# Designing a minibinder against a Roadblock/LC7 domain protein

The target was a Roadblock/LC7 domain protein from unclassified Methanomassiliicoccales.

Target sequence: MQDVAKLNNVVVKLSKMDSVVNVYASSRAGVFALGAAPKMTDRAMISAITSMMLGAAEQIGREMGDELNHVTLHLNDSCMVILGVGNKHLIGMVLDRSADPDKVAKEAISIIAQA

Starting binder: SAAEAEAQRLKREIAVLVFKAAGLHLQVMQVKKRGGGPGERAERKKLYEQILPILLQIRAKAKKVNDDDKFNAASAFIAYVRRQIKELSN

A model of the two together, with the target as the first chain:
């Protein structure tokens, strides 16, 4: 399942997880697709920069002979998890400060794989 | 081959440039979070003026390696940065 309906179902499920504040999906070309961007942020800006960051992180993984699992950004009051979804999309998740981003990423990957 | 080696070098260069641009943009966000103190607009403008040439390099290199996704993402962020510079210039 690689269509928009699958992506929307995943975003909805992820948005209901404890400690998850916002969930959005964007294309890897930097176009916002669906969900809720982080509050007080420009959709176009966040979509463009997270798509570029994901691609750069994936390149580092390939150079190490490995495969990227996820990207975590640790901010002062929150954190953000960025995950690839197939060849064309990504999911960005804003978590509250108490969250365990590695645990959240594992659960999100499982939800994506089941959809 | 020499063509494949050049493409891998360009992809590595793109990755480095992306993290440089992201780091500068995080500084923009930190300045914005501090609020509208004196010089805040000038500081954000200066940072965006540093970001723009990096994005132009990313886009040019993405075109050379036929990475359409990166080309389009860089183009979208270039447009955003140019709007910010114009807005901050009065």
């Amino acid at each position: 399942m690689q269509d928009v309906a699958k992506l929307n179902n995943v975003v909805v499920k992820l948005s209901k997880m404890d400690s998850v504040v916002n969930v959005y999906a964007s294309s890897r070309a930097g176009v916002f697709a669906l969900g809720a961007a982080p509050k007080m942020t420009d959709r176009a800006m966040i979509s463009a920069i997270t798509s570029m960051m994901l691609g750069a992180a994936e390149q580092i993984g390939r150079e190490m002979g490995d495969e990227l699992n996820h990207v975590t950004l640790h901010l002062n009051d929150s954190c953000m998890v960025i995950l690839g979804v197939g060849n064309k999309h990504l999911i960005g998740m804003v978590l509250d400060r108490s969250a365990d981003p590695d645990k959240v990423a594992k659960e999100a990957i499982s939800i994506i794989a089941q959809a | 081959s020499a063509a494949e080696a050049e493409a891998q070098r360009l992809k590595r260069e793109i990755a480095v440039l992306v993290f440089k641009a992201a780091g500068l943009h995080l500084q923009v966000m930190q300045v914005k979070k501090r609020g509208g103190g004196p010089g805040e607009r000038a500081e954000r403008k200066k940072l965006y003026e540093q970001i723009l040439p990096i994005l132009l390099q990313i886009r040019a290199k993405a075109k050379k390696v036929n990475d359409d996704d990166k080309f389009n993402a860089a183009s979208a962020f270039i447009a955003y940065v140019r709007r910010q510079i114009k807005e901050l210039s009065n």

All structures and outcomes described here were computed rather than measured, and real binding may differ.

## Contacts with the target's long helix and nearby loops

Design 1 changed binder Ala15 to Val in the first helix, where the alanine rested on target Ala56. Relative to the starting design, it was predicted to bind better. Valine kept that contact and also reached target Gln59 and Ile60, so its branched side chain probably covered surface that a methyl group could not. This became the running best.

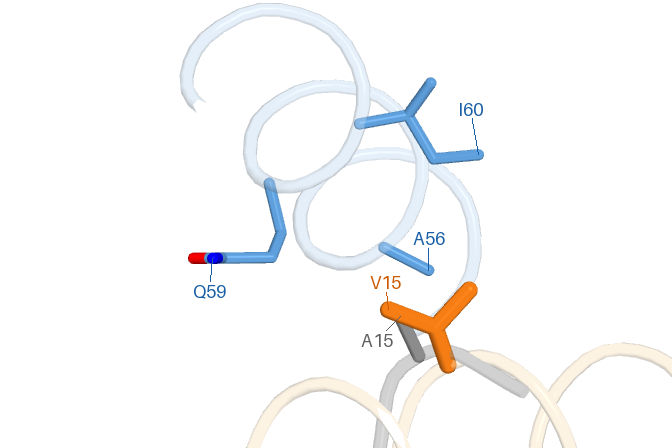
Ala15 to Val beside target Ala56, Gln59 and Ile60, with the old side chain gray, the new one orange and target residues blue. The close-ups each come from a single predicted structure, whose polar contacts are dashed; the discussion ignores those that don't recur across predictions.

Design 2 changed Gln8 to His, replacing a first-helix hydrogen bond partner of target Glu63. The prediction was essentially no change from the running best. Histidine made no lasting contact, suggesting that the hydrogen bond contributed little. Gln8 stayed.

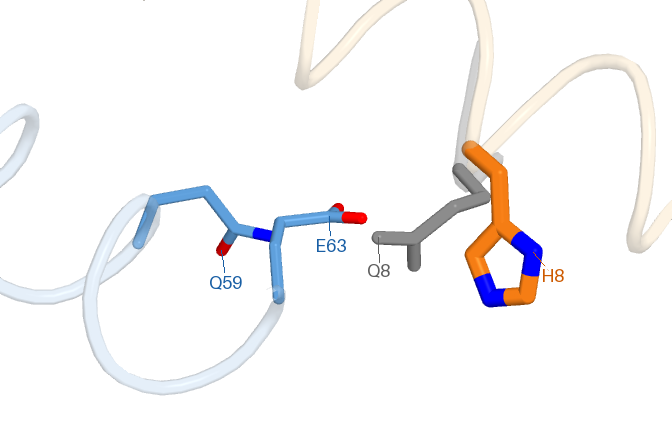
Gln8 to His, with target Gln59 and Glu63.

Design 3 changed Arg83 to Leu in the third helix, where arginine only grazed target Asp42. Carrying this mutation, the binder was expected to bind like the running best, and it was not adopted. Leucine had no persistent partner, as suited a peripheral position. Elsewhere, binder Lys70 settled against target Gly55.

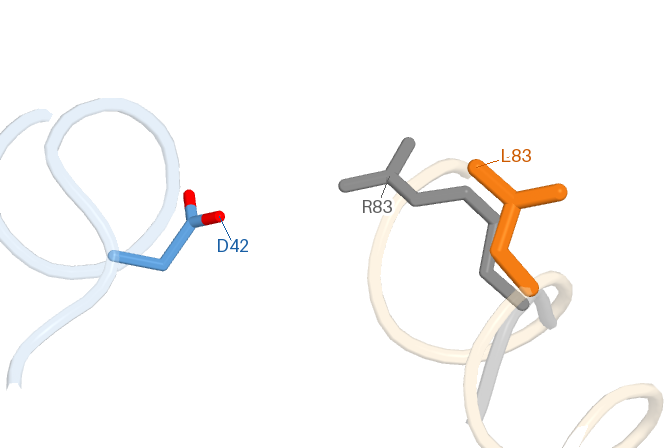
Arg83 to Leu, with target Asp42.

Design 4 changed Ala22 to Leu in the first helix, where alanine brushed target Ile49. Predicted affinity stood about level with that of the running best. Leucine packed against target Met53 while binder Val18 lost its contact there, so one hydrophobic contact may simply have replaced another. Ala22 was retained.

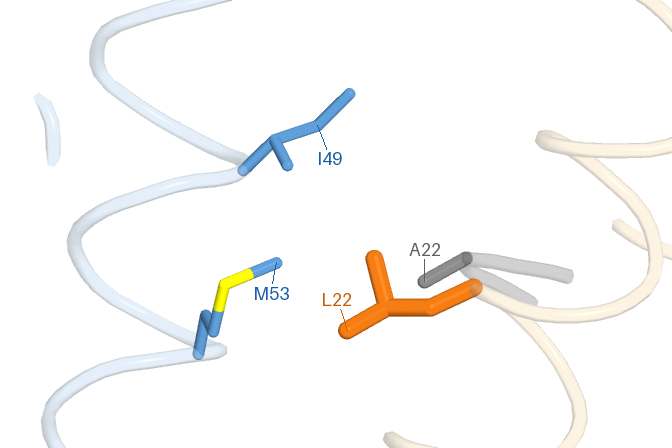
Ala22 to Leu, with target Ile49 and Met53.

Design 5 changed Asp69 to Trp in the third helix, where aspartate lay against the target loop residues Arg28 and Ala29. In silico, affinity declined sharply, and the mutation was dropped. No reliable bound arrangement emerged, leaving the cause uncertain. A small acidic residue plausibly suited the space beside the positive arginine better than a bulky neutral ring.

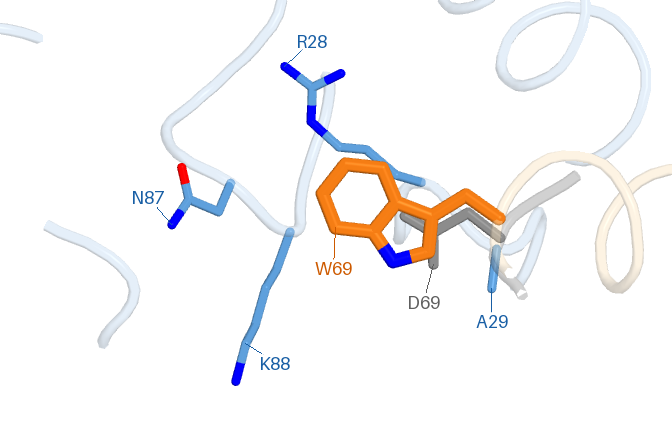
Asp69 to Trp, with target Arg28, Ala29, Asn87 and Lys88.

## Around the target's Met52, Ala56 and Glu63

Design 6 changed Ile58 to Leu in the second helix, where isoleucine made only glancing contact with target Met52. Its predicted effect on binding was about neutral. Leucine packed against Met52, and binder Lys70 again met target Gly55, but these additions apparently counted for little. Ile58 stayed.

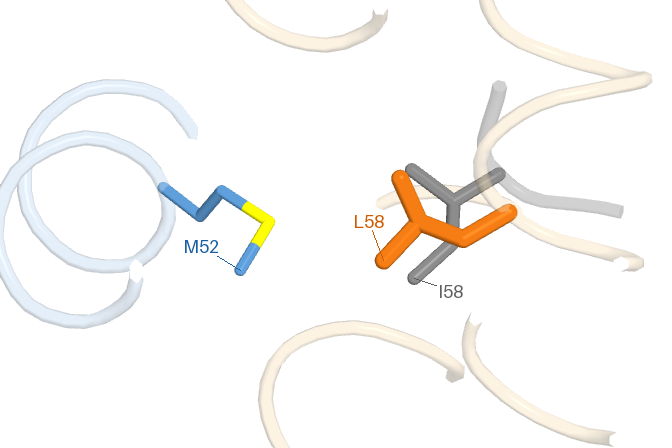
Ile58 to Leu, with target Met52.

Design 7 changed Arg12 to Leu in the first helix, where arginine packed against target Glu63 and formed a salt bridge with it. Relative to the running best, it was expected to bind about the same. Leucine preserved the packing without the charge pair, and binder Lys70 touched target Gly55. The salt bridge therefore seemed dispensable in this design, although Arg12 was carried forward.

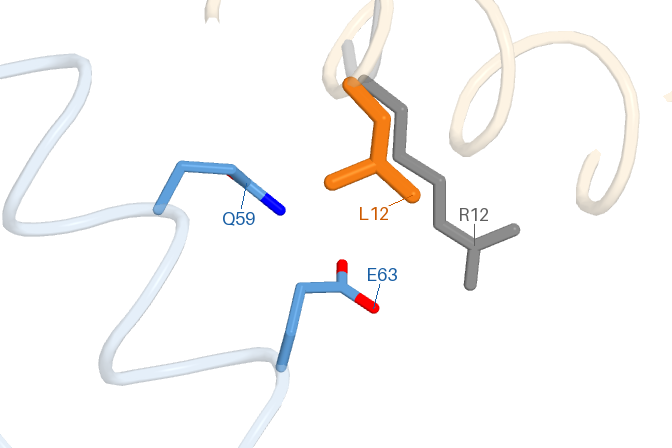
Arg12 to Leu, with target Gln59 and Glu63.

Design 8 changed Phe19 to Leu in the first helix, where the aromatic ring lay on target Ala56. The prediction was a regression from the running best. Leucine held no stable contact, probably because it lacked the reach and broad face of the ring. Phe19 remained.

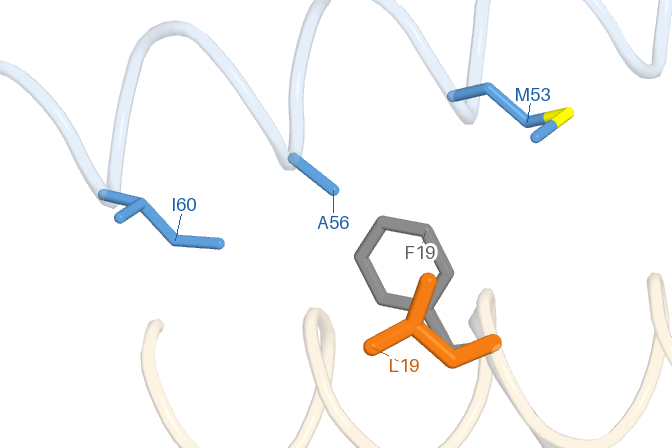
Phe19 to Leu, with target Met53, Ala56 and Ile60.

## The target's Val31 loop and the binder's first helix

Design 9 changed Ala76 to His in the third helix, where alanine scarcely reached target Ala48. Carrying this mutation, the binder was predicted to bind far better and became the running best. Histidine packed against Val31 in a target loop, likely bridging a gap that alanine had left open. Binder Lys70 also met target Gly55, but that contact had brought no benefit in earlier designs.

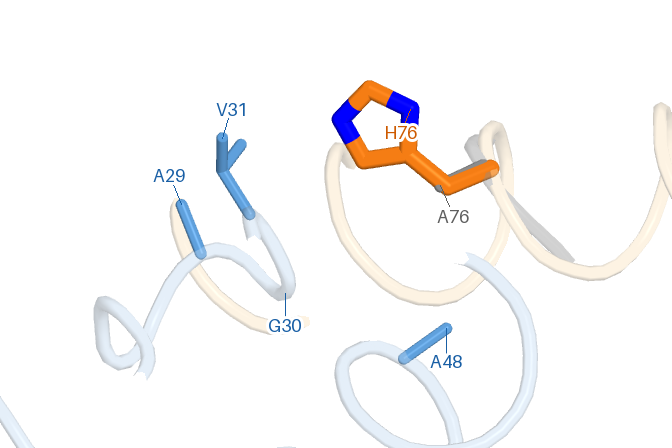
Ala76 to His, with target Ala29, Gly30, Val31 and Ala48.

Design 10 changed Phe19 to Asn, again replacing the ring on target Ala56. Predicted affinity stood far below that of the running best, so Phe19 stayed. The complex could not be modelled with confidence. Together with the leucine result, this suggested a need for a large nonpolar surface, which a small amide could not supply.

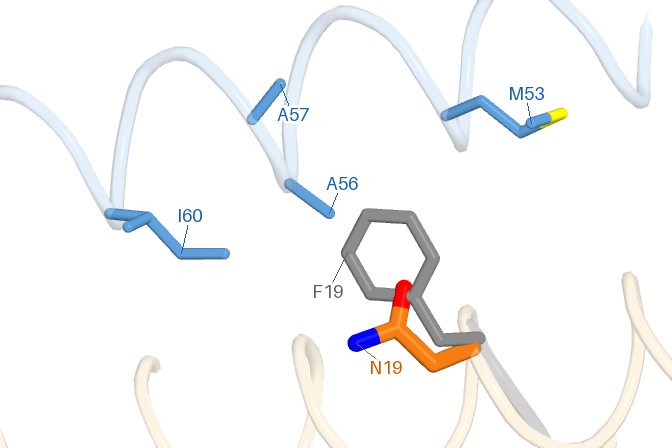
Phe19 to Asn, with target Met53, Ala56, Ala57 and Ile60.

Design 11 changed Arg12 to Lys at the salt bridge with target Glu63. In silico, affinity fell steeply, and the mutation was rejected. Lysine still packed against Glu63 but formed no salt bridge, and binder Ala22 lost contact with target Ile49. Leucine had also given up the bridge without penalty, albeit before His76 was present, so the contacts did not readily explain this result.

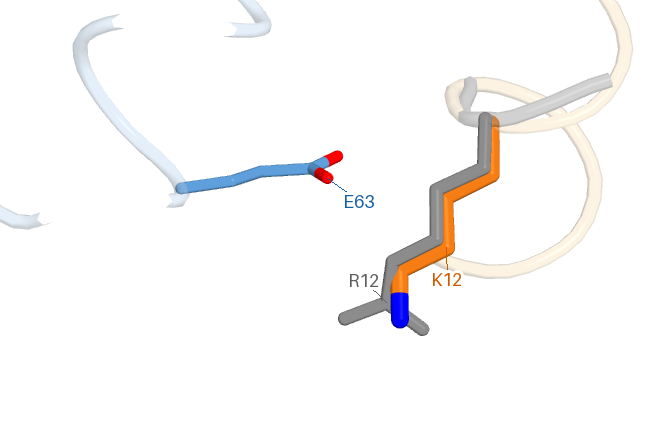
Arg12 to Lys, with target Glu63.

Design 12 changed Val18 to Asn in the first helix, where valine nestled among target Met52, Met53 and Ala56. The predicted effect was a severe impairment, and Val18 was kept. No dependable binding geometry was found. Burying an amide among nonpolar side chains would probably leave its hydrogen bonding groups unsatisfied.

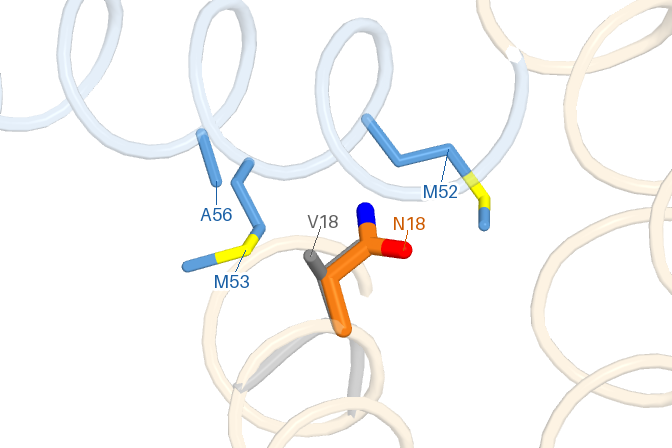
Val18 to Asn, overlaid on the earlier design's pose, with target Met52, Met53 and Ala56.

## The target's Arg28 loop and methionine patch

Design 13 changed Asp69 to Gln beside target Arg28 and Ala29. Relative to the running best, it was predicted to bind much worse and was set aside. Glutamine still touched Arg28 and hydrogen bonded to the backbone of target Asn87, but lost Ala29. Like tryptophan, it was larger than aspartate and uncharged, so either size or charge could have mattered.

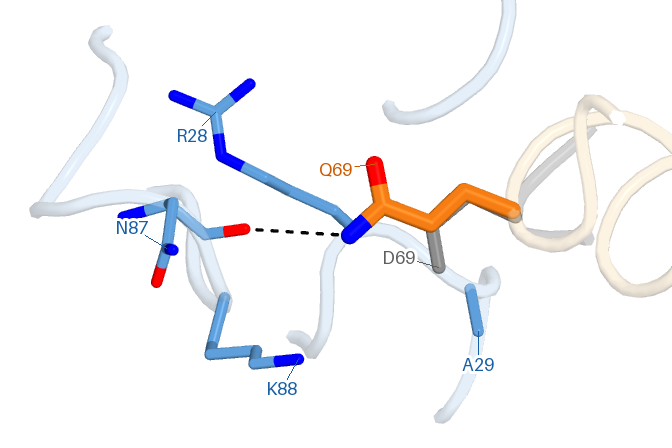
Asp69 to Gln, with target Arg28, Ala29, Asn87 and Lys88.

Design 14 changed Lys70 to Met in the third helix, where lysine lay against target Gly55. The prediction was a large improvement, making this the running best. Methionine kept Gly55 and added target Met52, which binder Ile58 now also packed against. A flexible, uncharged chain probably fitted this nonpolar surface without the cost of partly burying a charge.

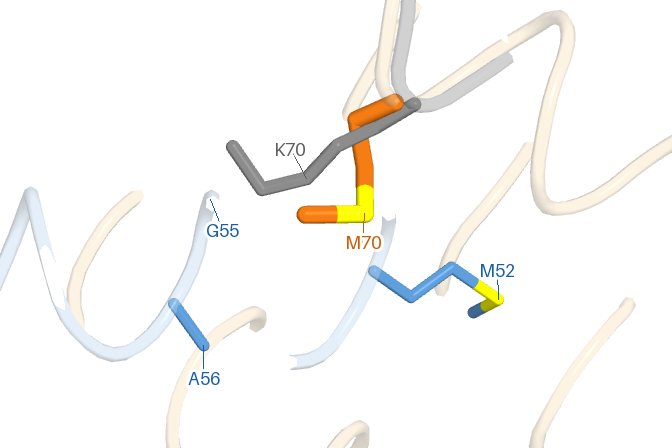
Lys70 to Met, with target Met52, Gly55 and Ala56.

Design 15 changed Val18 to Met amid target Met52, Met53 and Ala56. Carrying this mutation, the binder was expected to bind far worse, and it was discarded. Methionine kept valine's partners, but its neighbours shifted. Binder Phe19 moved from target Ala56 to Ile60, Ala22 lost target Met53, and Phe77 lost target Ala48. New contacts from binder Gln8 to target Gln59 and from binder Ala74 to target Met52 did not compensate. The longer chain may have disturbed how the helices sat together.

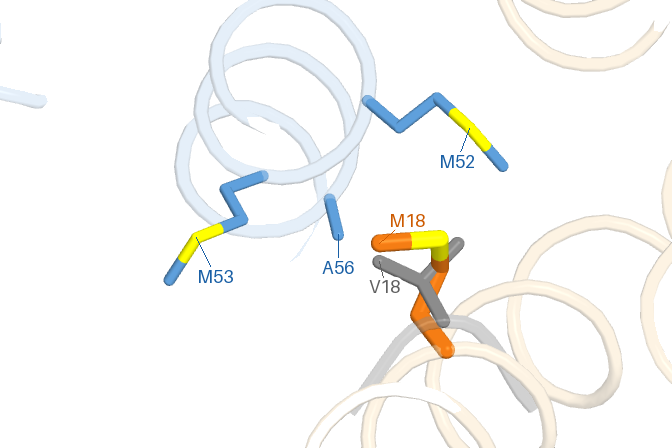
Val18 to Met, with target Met52, Met53 and Ala56.

Design 16 changed Val18 to Glu in the same nonpolar patch. Predicted affinity stood far below that of the running best, so valine remained. Glutamate touched only target Met52. Binder Phe19 and Ala22 lost target Ala56 and Met53, respectively, and the salt bridge from binder Lys33 to target Asp77 disappeared, although binder Gln8 hydrogen bonded to target Gln59. Taken together, the substitutions here suggested that the site needed both compactness and hydrophobicity.

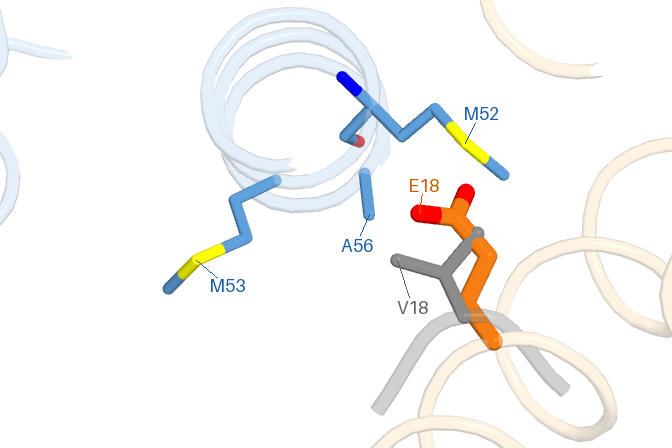
Val18 to Glu, with target Met52, Met53 and Ala56.

Design 17 changed Phe77 to Leu in the third helix, where the ring contacted target Met45, Ala48, Ile49 and Met52. In silico, affinity was about on par with the running best. Leucine kept the same partners, suggesting that hydrophobic bulk mattered more here than aromaticity. Phe77 was retained.

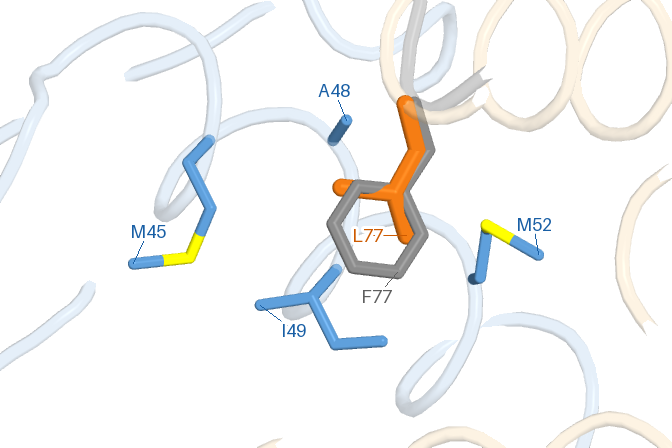
Phe77 to Leu, with target Met45, Ala48, Ile49 and Met52.

## What the target wants from a binder

The best design overall was design 14, which combined Ala15 to Val, Ala76 to His and Lys70 to Met. It was predicted to bind far better than the starting design, with a confidently modelled interface.

Final binder: SAAEAEAQRLKREIVVLVFKAAGLHLQVMQVKKRGGGPGERAERKKLYEQILPILLQIRAKAKKVNDDDMFNAASHFIAYVRRQIKELSN

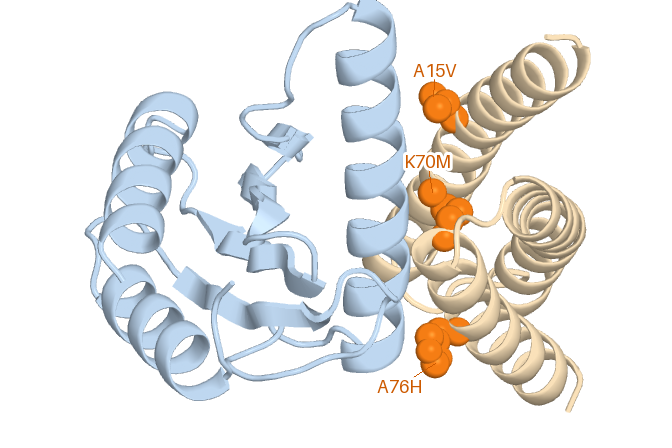
The final complex, with the target pale blue, the binder pale orange and the side chains that differ from the start shown as orange spheres.

The predictions favored close nonpolar packing along the target helix from Met45 to Ile60. In the binder's first helix, that meant small branched valines at positions 15 and 18 and an aromatic ring at 19. In the third helix, they favored methionine at 70 against target Met52 and Gly55, and either phenylalanine or leucine at 77. Beside the target's loop, they favored a short acidic residue at binder position 69 near Arg28, and histidine at 76 reaching Val31.

The mutations tried at binder positions 8, 22, 58 and 83 made little predicted difference, and position 12 accepted arginine or leucine. The predictions argued against lysine at 12, longer or polar side chains at 18, smaller ones at 19, and larger neutral ones at 69.